A glutamate on one of the target's strands meets both a lysine and a tyrosine of the starting nanobody, right beside a run of hydrophobic side chains. The target is an archaeal HicB family antitoxin from a type II toxin-antitoxin system, possibly just one domain of it. Every structure and effect on binding here is computed, not measured.

Target sequence: MVRCIYAYTVEKLYDNYIVYFPDVNGCEAIIPSKFDILGVASTILGDHLSYLLKSNTQIPNPKYKPRPKTLDNIVDITFD

Starting nanobody: QVQLVESGGGLVQAGGSLRLSCAASGSTSGIKQEGWYRQAPGKQRELVAAILPTGYTFYADSVKGRFTLSRDNAKNTVYLQMNSLKPEDTAVYYCNVYKRGQYWGQGTQVTVSS

Structure prediction before any mutation:
């Protein structure tokens, strides 16, 4: 069981958002603006970190802070 | 750099099924997301389904439980199995790949008759 706290960025691309984790290489998605951003961000982070653990790859240290007055936010999750 | 070829569209009665295929070629390493969008006349293009390199899939609420996205890595092909089709599913369906930018197929028409 692993508890993780990472920030993600949100950039608008036409009618979509790009959700990107600066500290977790390759963990990103393009979702429609009507989607639950936090829900998708939480799920893709959990899946990505679980993949890293199964491959014995070190979990990256969180460094990035959400930008003020943006859609940036954090994910505080526990996954297996 | 990435070329996408869709197939499998057509005319089907409500309640029927179709399977769309999207074959990717060219510079296919480093793809971050693959999936399908659709656009009905006079409407915005909307995400239908997407799959990430981890195997995680997500769907628009309007298609959850009826559509299934899968990927055949050996063939660089994604499939969209569309079951229990409704007239509201009528649209041009576009294969999509996200790498450094987005790449699009030319679209395949799906028409669901009532």
């Amino acid at each position: 069981m692993v508890r993780c706290i990472y920030a993600y960025t949100v950039e608008k691309l036409y009618d979509n958002y790009i959700v990107y984790f600066p500290d977790v290489n390759g963990c990103e998605a393009i979702i429609p603006s009507k989607f639950d951003i936090l829900g998708v961000a939480s799920t893709i982070l959990g899946d990505h970190l679980s993949y890293l653990l199964k491959s014995n790859t070190q979990i990256p240290n969180p460094k990035y802070k959400p930008r003020p007055k943006t859609l940036d936010n954090i994910v505080d999750i526990t996954f297996d | 750099q990435v070329q996408l070829v869709e197939s499998g569209g057509g005319l089907v009665q409500a309640g029927g099924s179709l399977r769309l295929s999207c074959a990717a070629s060219g510079s296919t390493s480093g793809i971050k997301q693959e999936g399908w969008y659709r656009q009905a006349p006079g409407k915005q293009r909307e995400l239908v389904a997407a799959i990430l390199p981890t195997g995680y899939t997500f769907y628009a609420d309007s298609v959850k439980g009826r559509f299934t996205l899968s990927r055949d890595n050996a063939k660089n092909t994604v499939y969209l199995q569309m079951n229990s089709l409704k007239p509201e599913d009528t649209a041009v369906y576009y294969c999509n790949v996200y790498k450094r930018g987005q790449y699009w197929g030319q679209g395949t028409q799906v028409t669901v008759s009532s």

Numbering runs sequentially along each chain and follows no antibody scheme. In the binder's CDR1, Lys32 forms a salt bridge with that glutamate, target Glu28, while Gln33 hydrogen-bonds to the backbone of target Ile30. In CDR3, Tyr98 hydrogen-bonds to Glu28, and both Tyr98 and Gln102 rest against Ile30. CDR2 reaches across to a target helix bearing Thr43, Ile44, Asp47 and His48. Each design is made from the best so far, called the parent sequence.

## Design 1: K32L

One would expect the K32L variant to bind the target more weakly than the parent sequence does. Leucine cannot reproduce the salt bridge from binder Lys32 to target Glu28, and the variant has no reliable docking position. The charge pair probably helps in this starting context, and lysine stays for now.

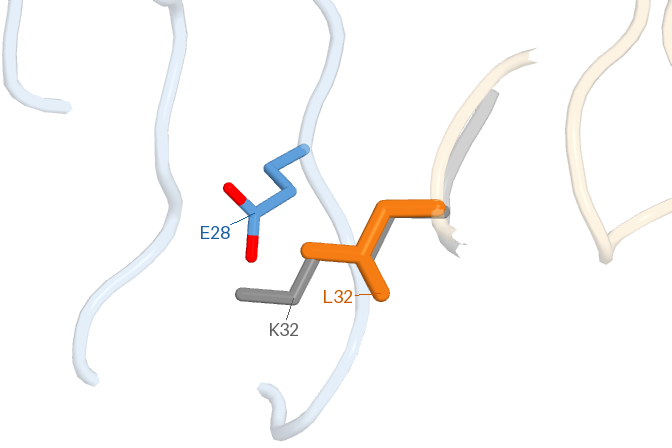
K32L beside target Glu28, overlaid on the parent's pose, with the old side chain gray, the new one orange and the target's residues blue. In every panel, a dashed line is a polar contact in that particular model; a bond that most other predictions lack is treated as absent in the text.

## Design 2: Y98F

Honestly, the Y98F mutant looks like a large step backward in predicted binding. Phenylalanine keeps the ring that lies against target Glu28 and Ile30 but lacks the hydroxyl that bonds to Glu28. The binder can no longer be placed with confidence, which suggests that this hydrogen bond is an anchor.

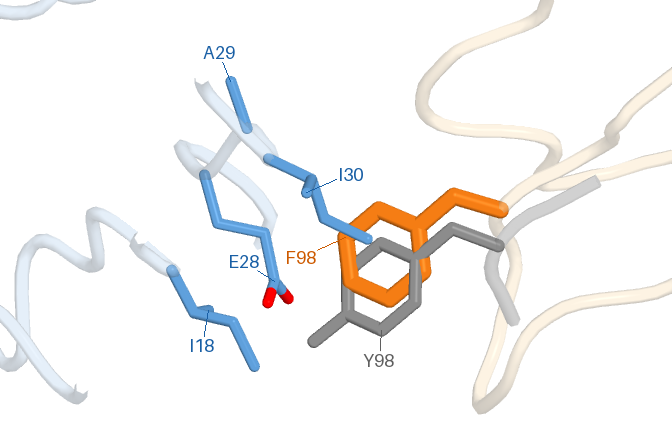
Y98F with target Ile18, Glu28, Ala29 and Ile30.

## Design 3: Y56K+Y98E

Relative to the parent sequence, Y56K+Y98E makes the modelled interaction weaker. Binder Tyr56 covers target Thr43, Ile44 and Asp47, while Tyr98 engages Glu28. Both rings give way to flexible, charged chains, and the new glutamate might repel Glu28. With no trustworthy structure, the blame cannot be divided.

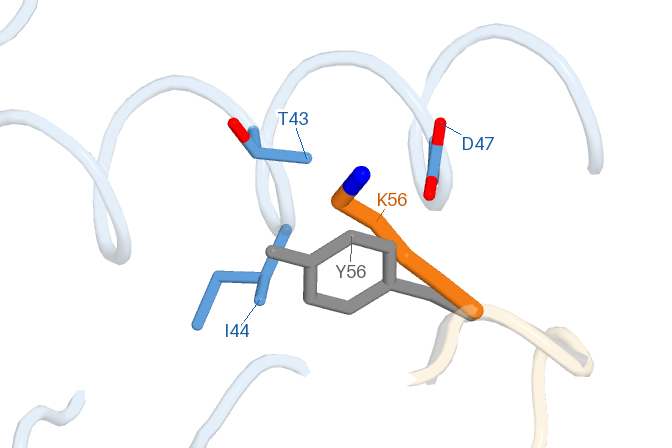
Y56K overlaid on the parent's pose, with target Thr43, Ile44 and Asp47.

## Design 4: L52Y+Y59P+Q102Y

Per the prediction, L52Y+Y59P+Q102Y appears to compromise binding severely. In the parent, binder Leu52 sits against target Ala29 and Ile44, Tyr59 grazes Phe35, and Gln102 meets Ile30. The variant's placement is uncertain. The new tyrosines may crowd the interface, or proline, which lacks a backbone NH, may disturb the nanobody itself.

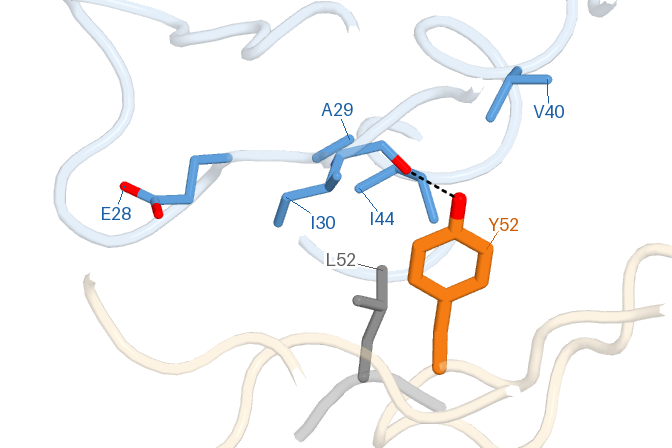
L52Y among target Glu28, Ala29, Ile30, Val40 and Ile44.

## Design 5: Y56L+Q102E

For predicted binding, Y56L+Q102E is essentially inconsequential. Binder Leu56 covers target Thr43, Ile44 and Asp47 as tyrosine does, so a ring seems optional there. Glu102 only brushes target Asn16 and Ile30. Elsewhere, binder Thr54 gains a hydrogen bond to Asp47, and Phe58 shifts from target Ile31 and Phe35 to Val40 and Ile44. Gains and losses may cancel, and the parent sequence stands.

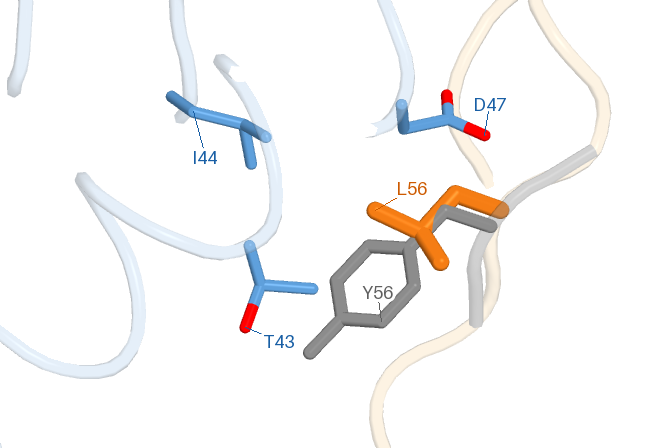
Y56L with target Thr43, Ile44 and Asp47.

## Design 6: L52R+F58L

One would expect the L52R+F58L variant to bind more weakly than the parent sequence. Binder Arg52 keeps target Ile44 and forms a salt bridge with Asp47, but leaves Ala29. Leu58 only skims target Ile31 and Val40, whereas phenylalanine rests on Ile31 and Phe35. Binder Tyr56 also loses Ile44. The new charge pair apparently cannot repay the lost hydrophobic packing.

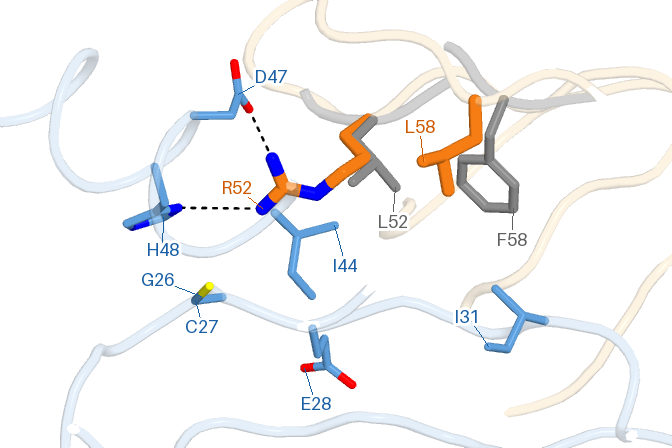
L52R+F58L with nearby target residues, including Ile31, Ile44 and Asp47.

## Design 7: F58I+Y98F+Q102W

Honestly, the F58I+Y98F+Q102W mutant looks like a major setback in the prediction. It removes the ring facing target Ile31 and Phe35, deletes the hydroxyl bonded to Glu28, and adds bulk beside Ile30. No dependable complex emerges. Y98F is very damaging alone, so little can be learned about its companions.

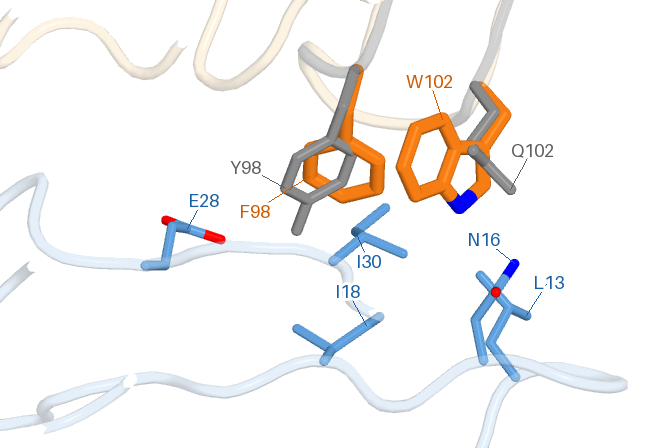
Y98F+Q102W overlaid on the parent's pose, with target Leu13, Asn16, Ile18, Glu28 and Ile30.

## Design 8: Q33L

Relative to the parent sequence, Q33L makes the computed interaction much weaker. Binder Gln33 both touches target Ile30 and hydrogen-bonds to its backbone. Leucine offers only the nonpolar half of that arrangement, and the docking becomes uncertain. A backbone hydrogen bond demands precise geometry, so this one plausibly helps set the binder's position.

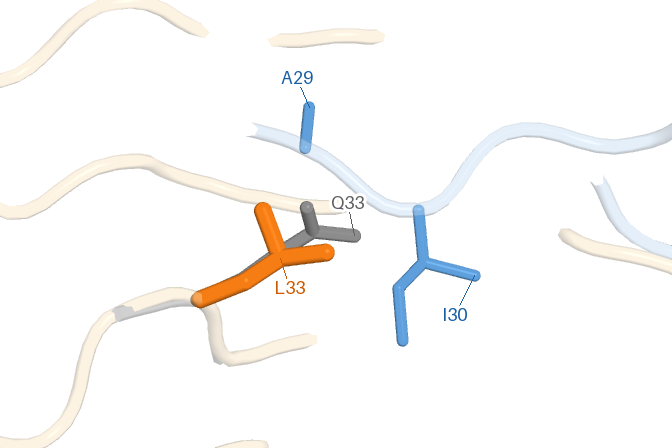
Q33L overlaid on the parent's pose, with target Ala29 and Ile30.

## Design 9: P53F

Per the prediction, P53F appears to boost binding. Binder Pro53, in CDR2, makes no lasting contact, whereas phenylalanine reaches target His48 and Tyr51 on the helix. Neighbouring Thr54 also gains a hydrogen bond to target Asp47. Aromatic side chains pack well together, and the enlarged interface probably explains the gain. P53F joins the parent sequence.

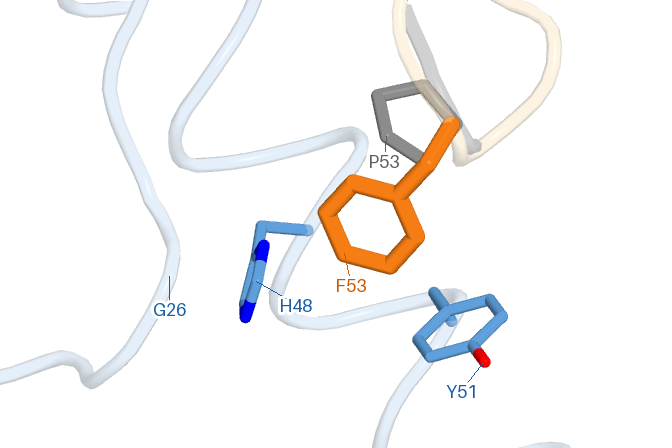
P53F with target Gly26, His48 and Tyr51.

## Design 10: Q102V

For predicted binding, Q102V is very harmful. Binder Gln102 lies against target Ile30, and with valine there the complex has no convincing arrangement. Valine is shorter and branches near the backbone, so it may lack the reach or alter CDR3. A hydrophobic neighbour does not automatically call for a hydrophobic substitution.

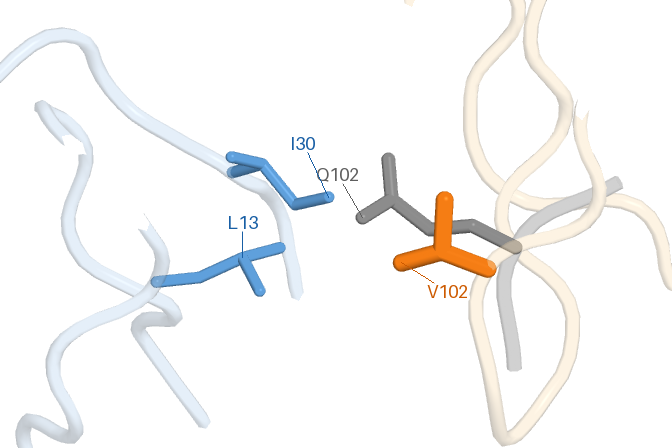
Q102V with target Leu13 and Ile30.

## Design 11: K32L+Y56F+Q102E

One would expect the K32L+Y56F+Q102E variant to bind about as tightly as the parent sequence. Binder Leu32 still touches target Glu28 without the salt bridge, Phe56 keeps Thr43 and Asp47 but loses Ile44, and Glu102 stays on Ile30. K32L is costly in Design 1 yet tolerated here, perhaps because Phe53 or the accompanying substitutions compensate. This design is not carried forward.

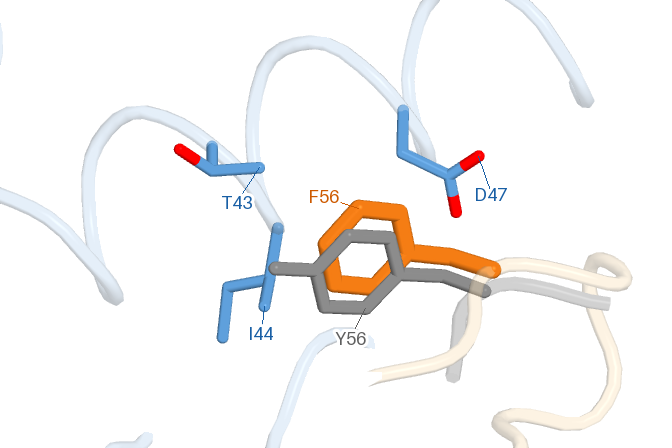
Y56F with target Thr43, Ile44 and Asp47.

## Design 12: T54W+Y56W+F58L

Frankly, the T54W+Y56W+F58L mutant looks like a long step backward in modelled binding. In the parent, binder Thr54 bonds to target Asp47 and touches Tyr51, Tyr56 lies along the same helix, and Phe58 meets Ile31. The variant cannot be reliably positioned. Two tryptophans may overfill the space beside the helix, although F58L could contribute too.

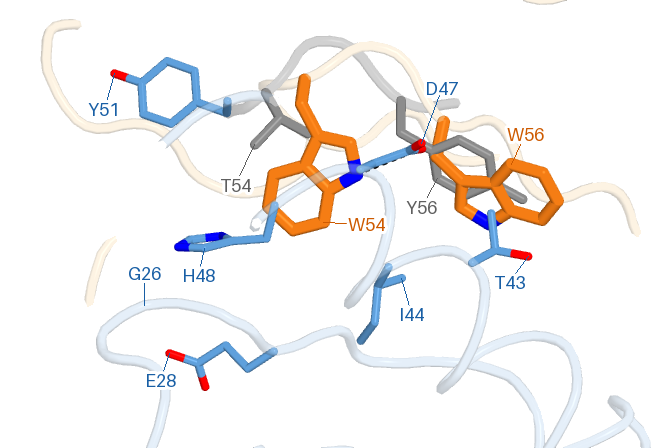
T54W+Y56W with nearby target residues, including Thr43, Ile44, Asp47, His48 and Tyr51.

## Design 13: Y59L

Relative to the parent sequence, Y59L makes the predicted interaction far weaker. Either side chain merely grazes target Phe35, so direct contact does not explain this. Elsewhere, binder Lys32 loses its salt bridge and Thr54 loses target Asp47 and Tyr51, while some new packing appears. Position 59 may influence how the binder sits.

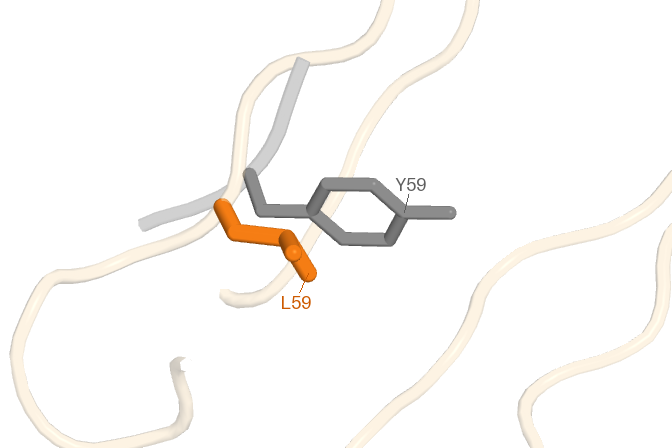
Y59L, with no target residue close enough to be drawn.

## Design 14: L52W

Per the prediction, L52W appears to compromise binding badly. Binder Leu52 touches target Ile44 in this parent, and tryptophan adds Cys27, Glu28 and Ala29. However, binder Lys32 loses Glu28 altogether, and Thr54 leaves target Tyr51. The bulky ring seems to displace its neighbours, so touching more of the target need not mean fitting it better.

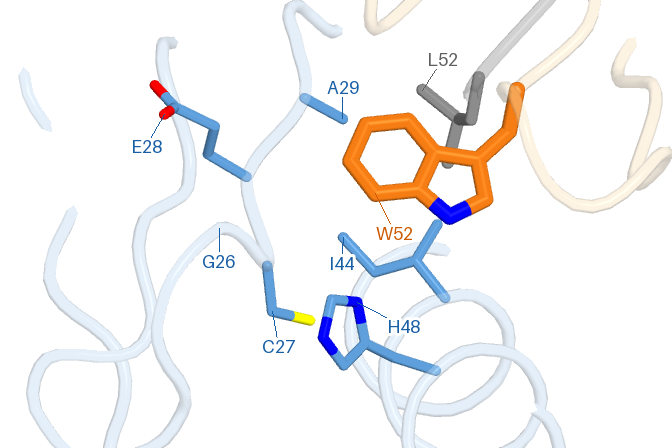
L52W with target Gly26, Cys27, Glu28, Ala29, Ile44 and His48.

## Design 15: K32L+E34T+F58M

For predicted binding, K32L+E34T+F58M is beneficial. Binder Leu32 gives up the salt bridge but stays against target Glu28, and Met58 meets Phe35 where phenylalanine meets Ile31. Position 34 has no steady contact before or after. Binder Leu52 gains target Ala29 and Tyr56 gains Val40, although Thr54 loses its hydrogen bond and its contact with Tyr51.

Flexible methionine may let CDR2 settle, and removing binder Glu34 may suit a site with acidic residues, but neither idea is tested alone. All three substitutions enter the parent sequence.

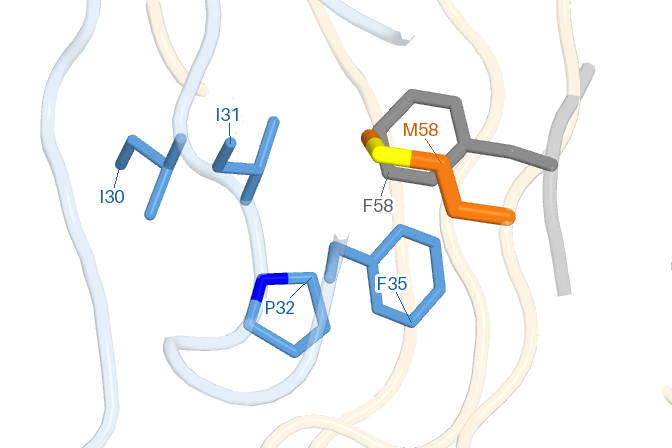
F58M with target Ile30, Ile31, Pro32 and Phe35.

## Design 16: L32Y

One would expect the L32Y variant to bind far more weakly than the parent sequence. Binder Leu32 fits against target Glu28, whereas tyrosine leaves the binding geometry unresolved. Lysine and leucine can both be accommodated here, so the large, rigid ring may be the wrong shape.

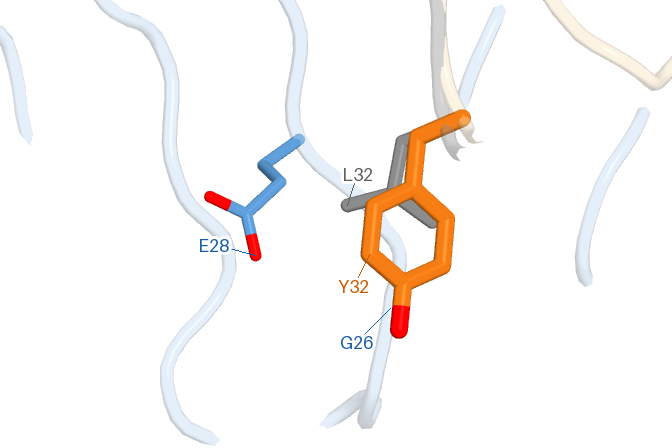
L32Y overlaid on the parent's pose, with target Gly26 and Glu28.

## Design 17: Y59W+G101R

Honestly, the Y59W+G101R mutant looks like an improvement in predicted binding. Binder Trp59 only brushes target Phe35, as tyrosine does, and position 101 in CDR3 makes no persistent contact either way. The contacts do not explain the gain. Tryptophan might support CDR2, or arginine might restrain CDR3 or add useful charge. Both substitutions are kept.

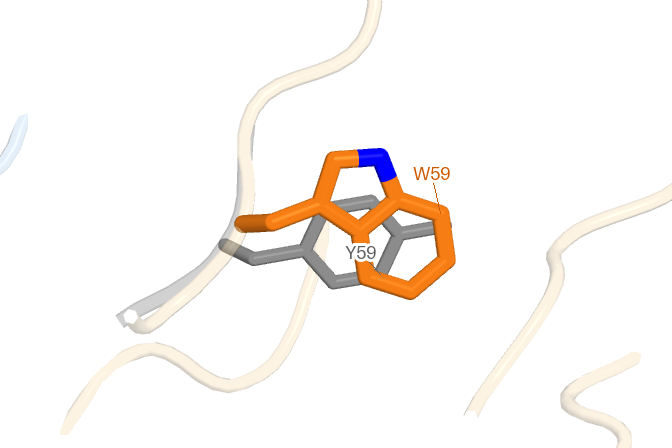
Y59W, with no target residue near enough to be shown.

## The final design

Design 17 is the best overall. It carries K32L+E34T+P53F+F58M+Y59W+G101R, has a confidently modelled interface, and is predicted to bind far better than the starting nanobody.

Final sequence: QVQLVESGGGLVQAGGSLRLSCAASGSTSGILQTGWYRQAPGKQRELVAAILFTGYTMWADSVKGRFTLSRDNAKNTVYLQMNSLKPEDTAVYYCNVYKRRQYWGQGTQVTVSS

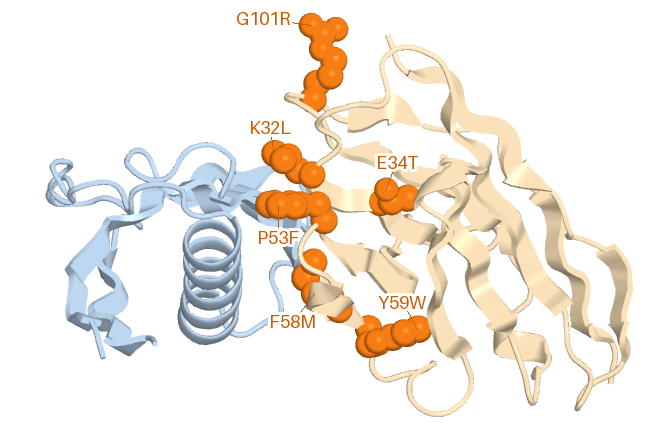
The final complex, with the target pale blue, the binder pale orange and the side chains that differ from the start as orange spheres.

## What this target wants

Along the target's strands, the predictions favor precise polar contacts: binder Tyr98 bonded to Glu28, and Gln33 bonded to the backbone of Ile30. Binder position 102, also against Ile30, suits glutamine and tolerates glutamate in combination. At position 32, lysine's salt bridge can give way to leucine, though only alongside other changes.

Across the helix and its surroundings, they favor well-fitted hydrophobic side chains from CDR2. Phe53 against target His48 and Tyr51 is the one gain traced to a single substitution. Leu52 suits target Ala29 and Ile44, and Met58, in combination, suits Ile31 and Phe35. Tyr56 covers the helix, with leucine or phenylalanine tolerated in the combinations tried. Position 59 seems to prefer an aromatic ring despite its slight contact.

The predictions argue against removing the hydrogen-bonding groups at binder positions 33 and 98, placing valine at 102 or leucine at 59, and forcing large rings into 32 or 52. They favor extending onto unused target surface while keeping the polar anchors intact.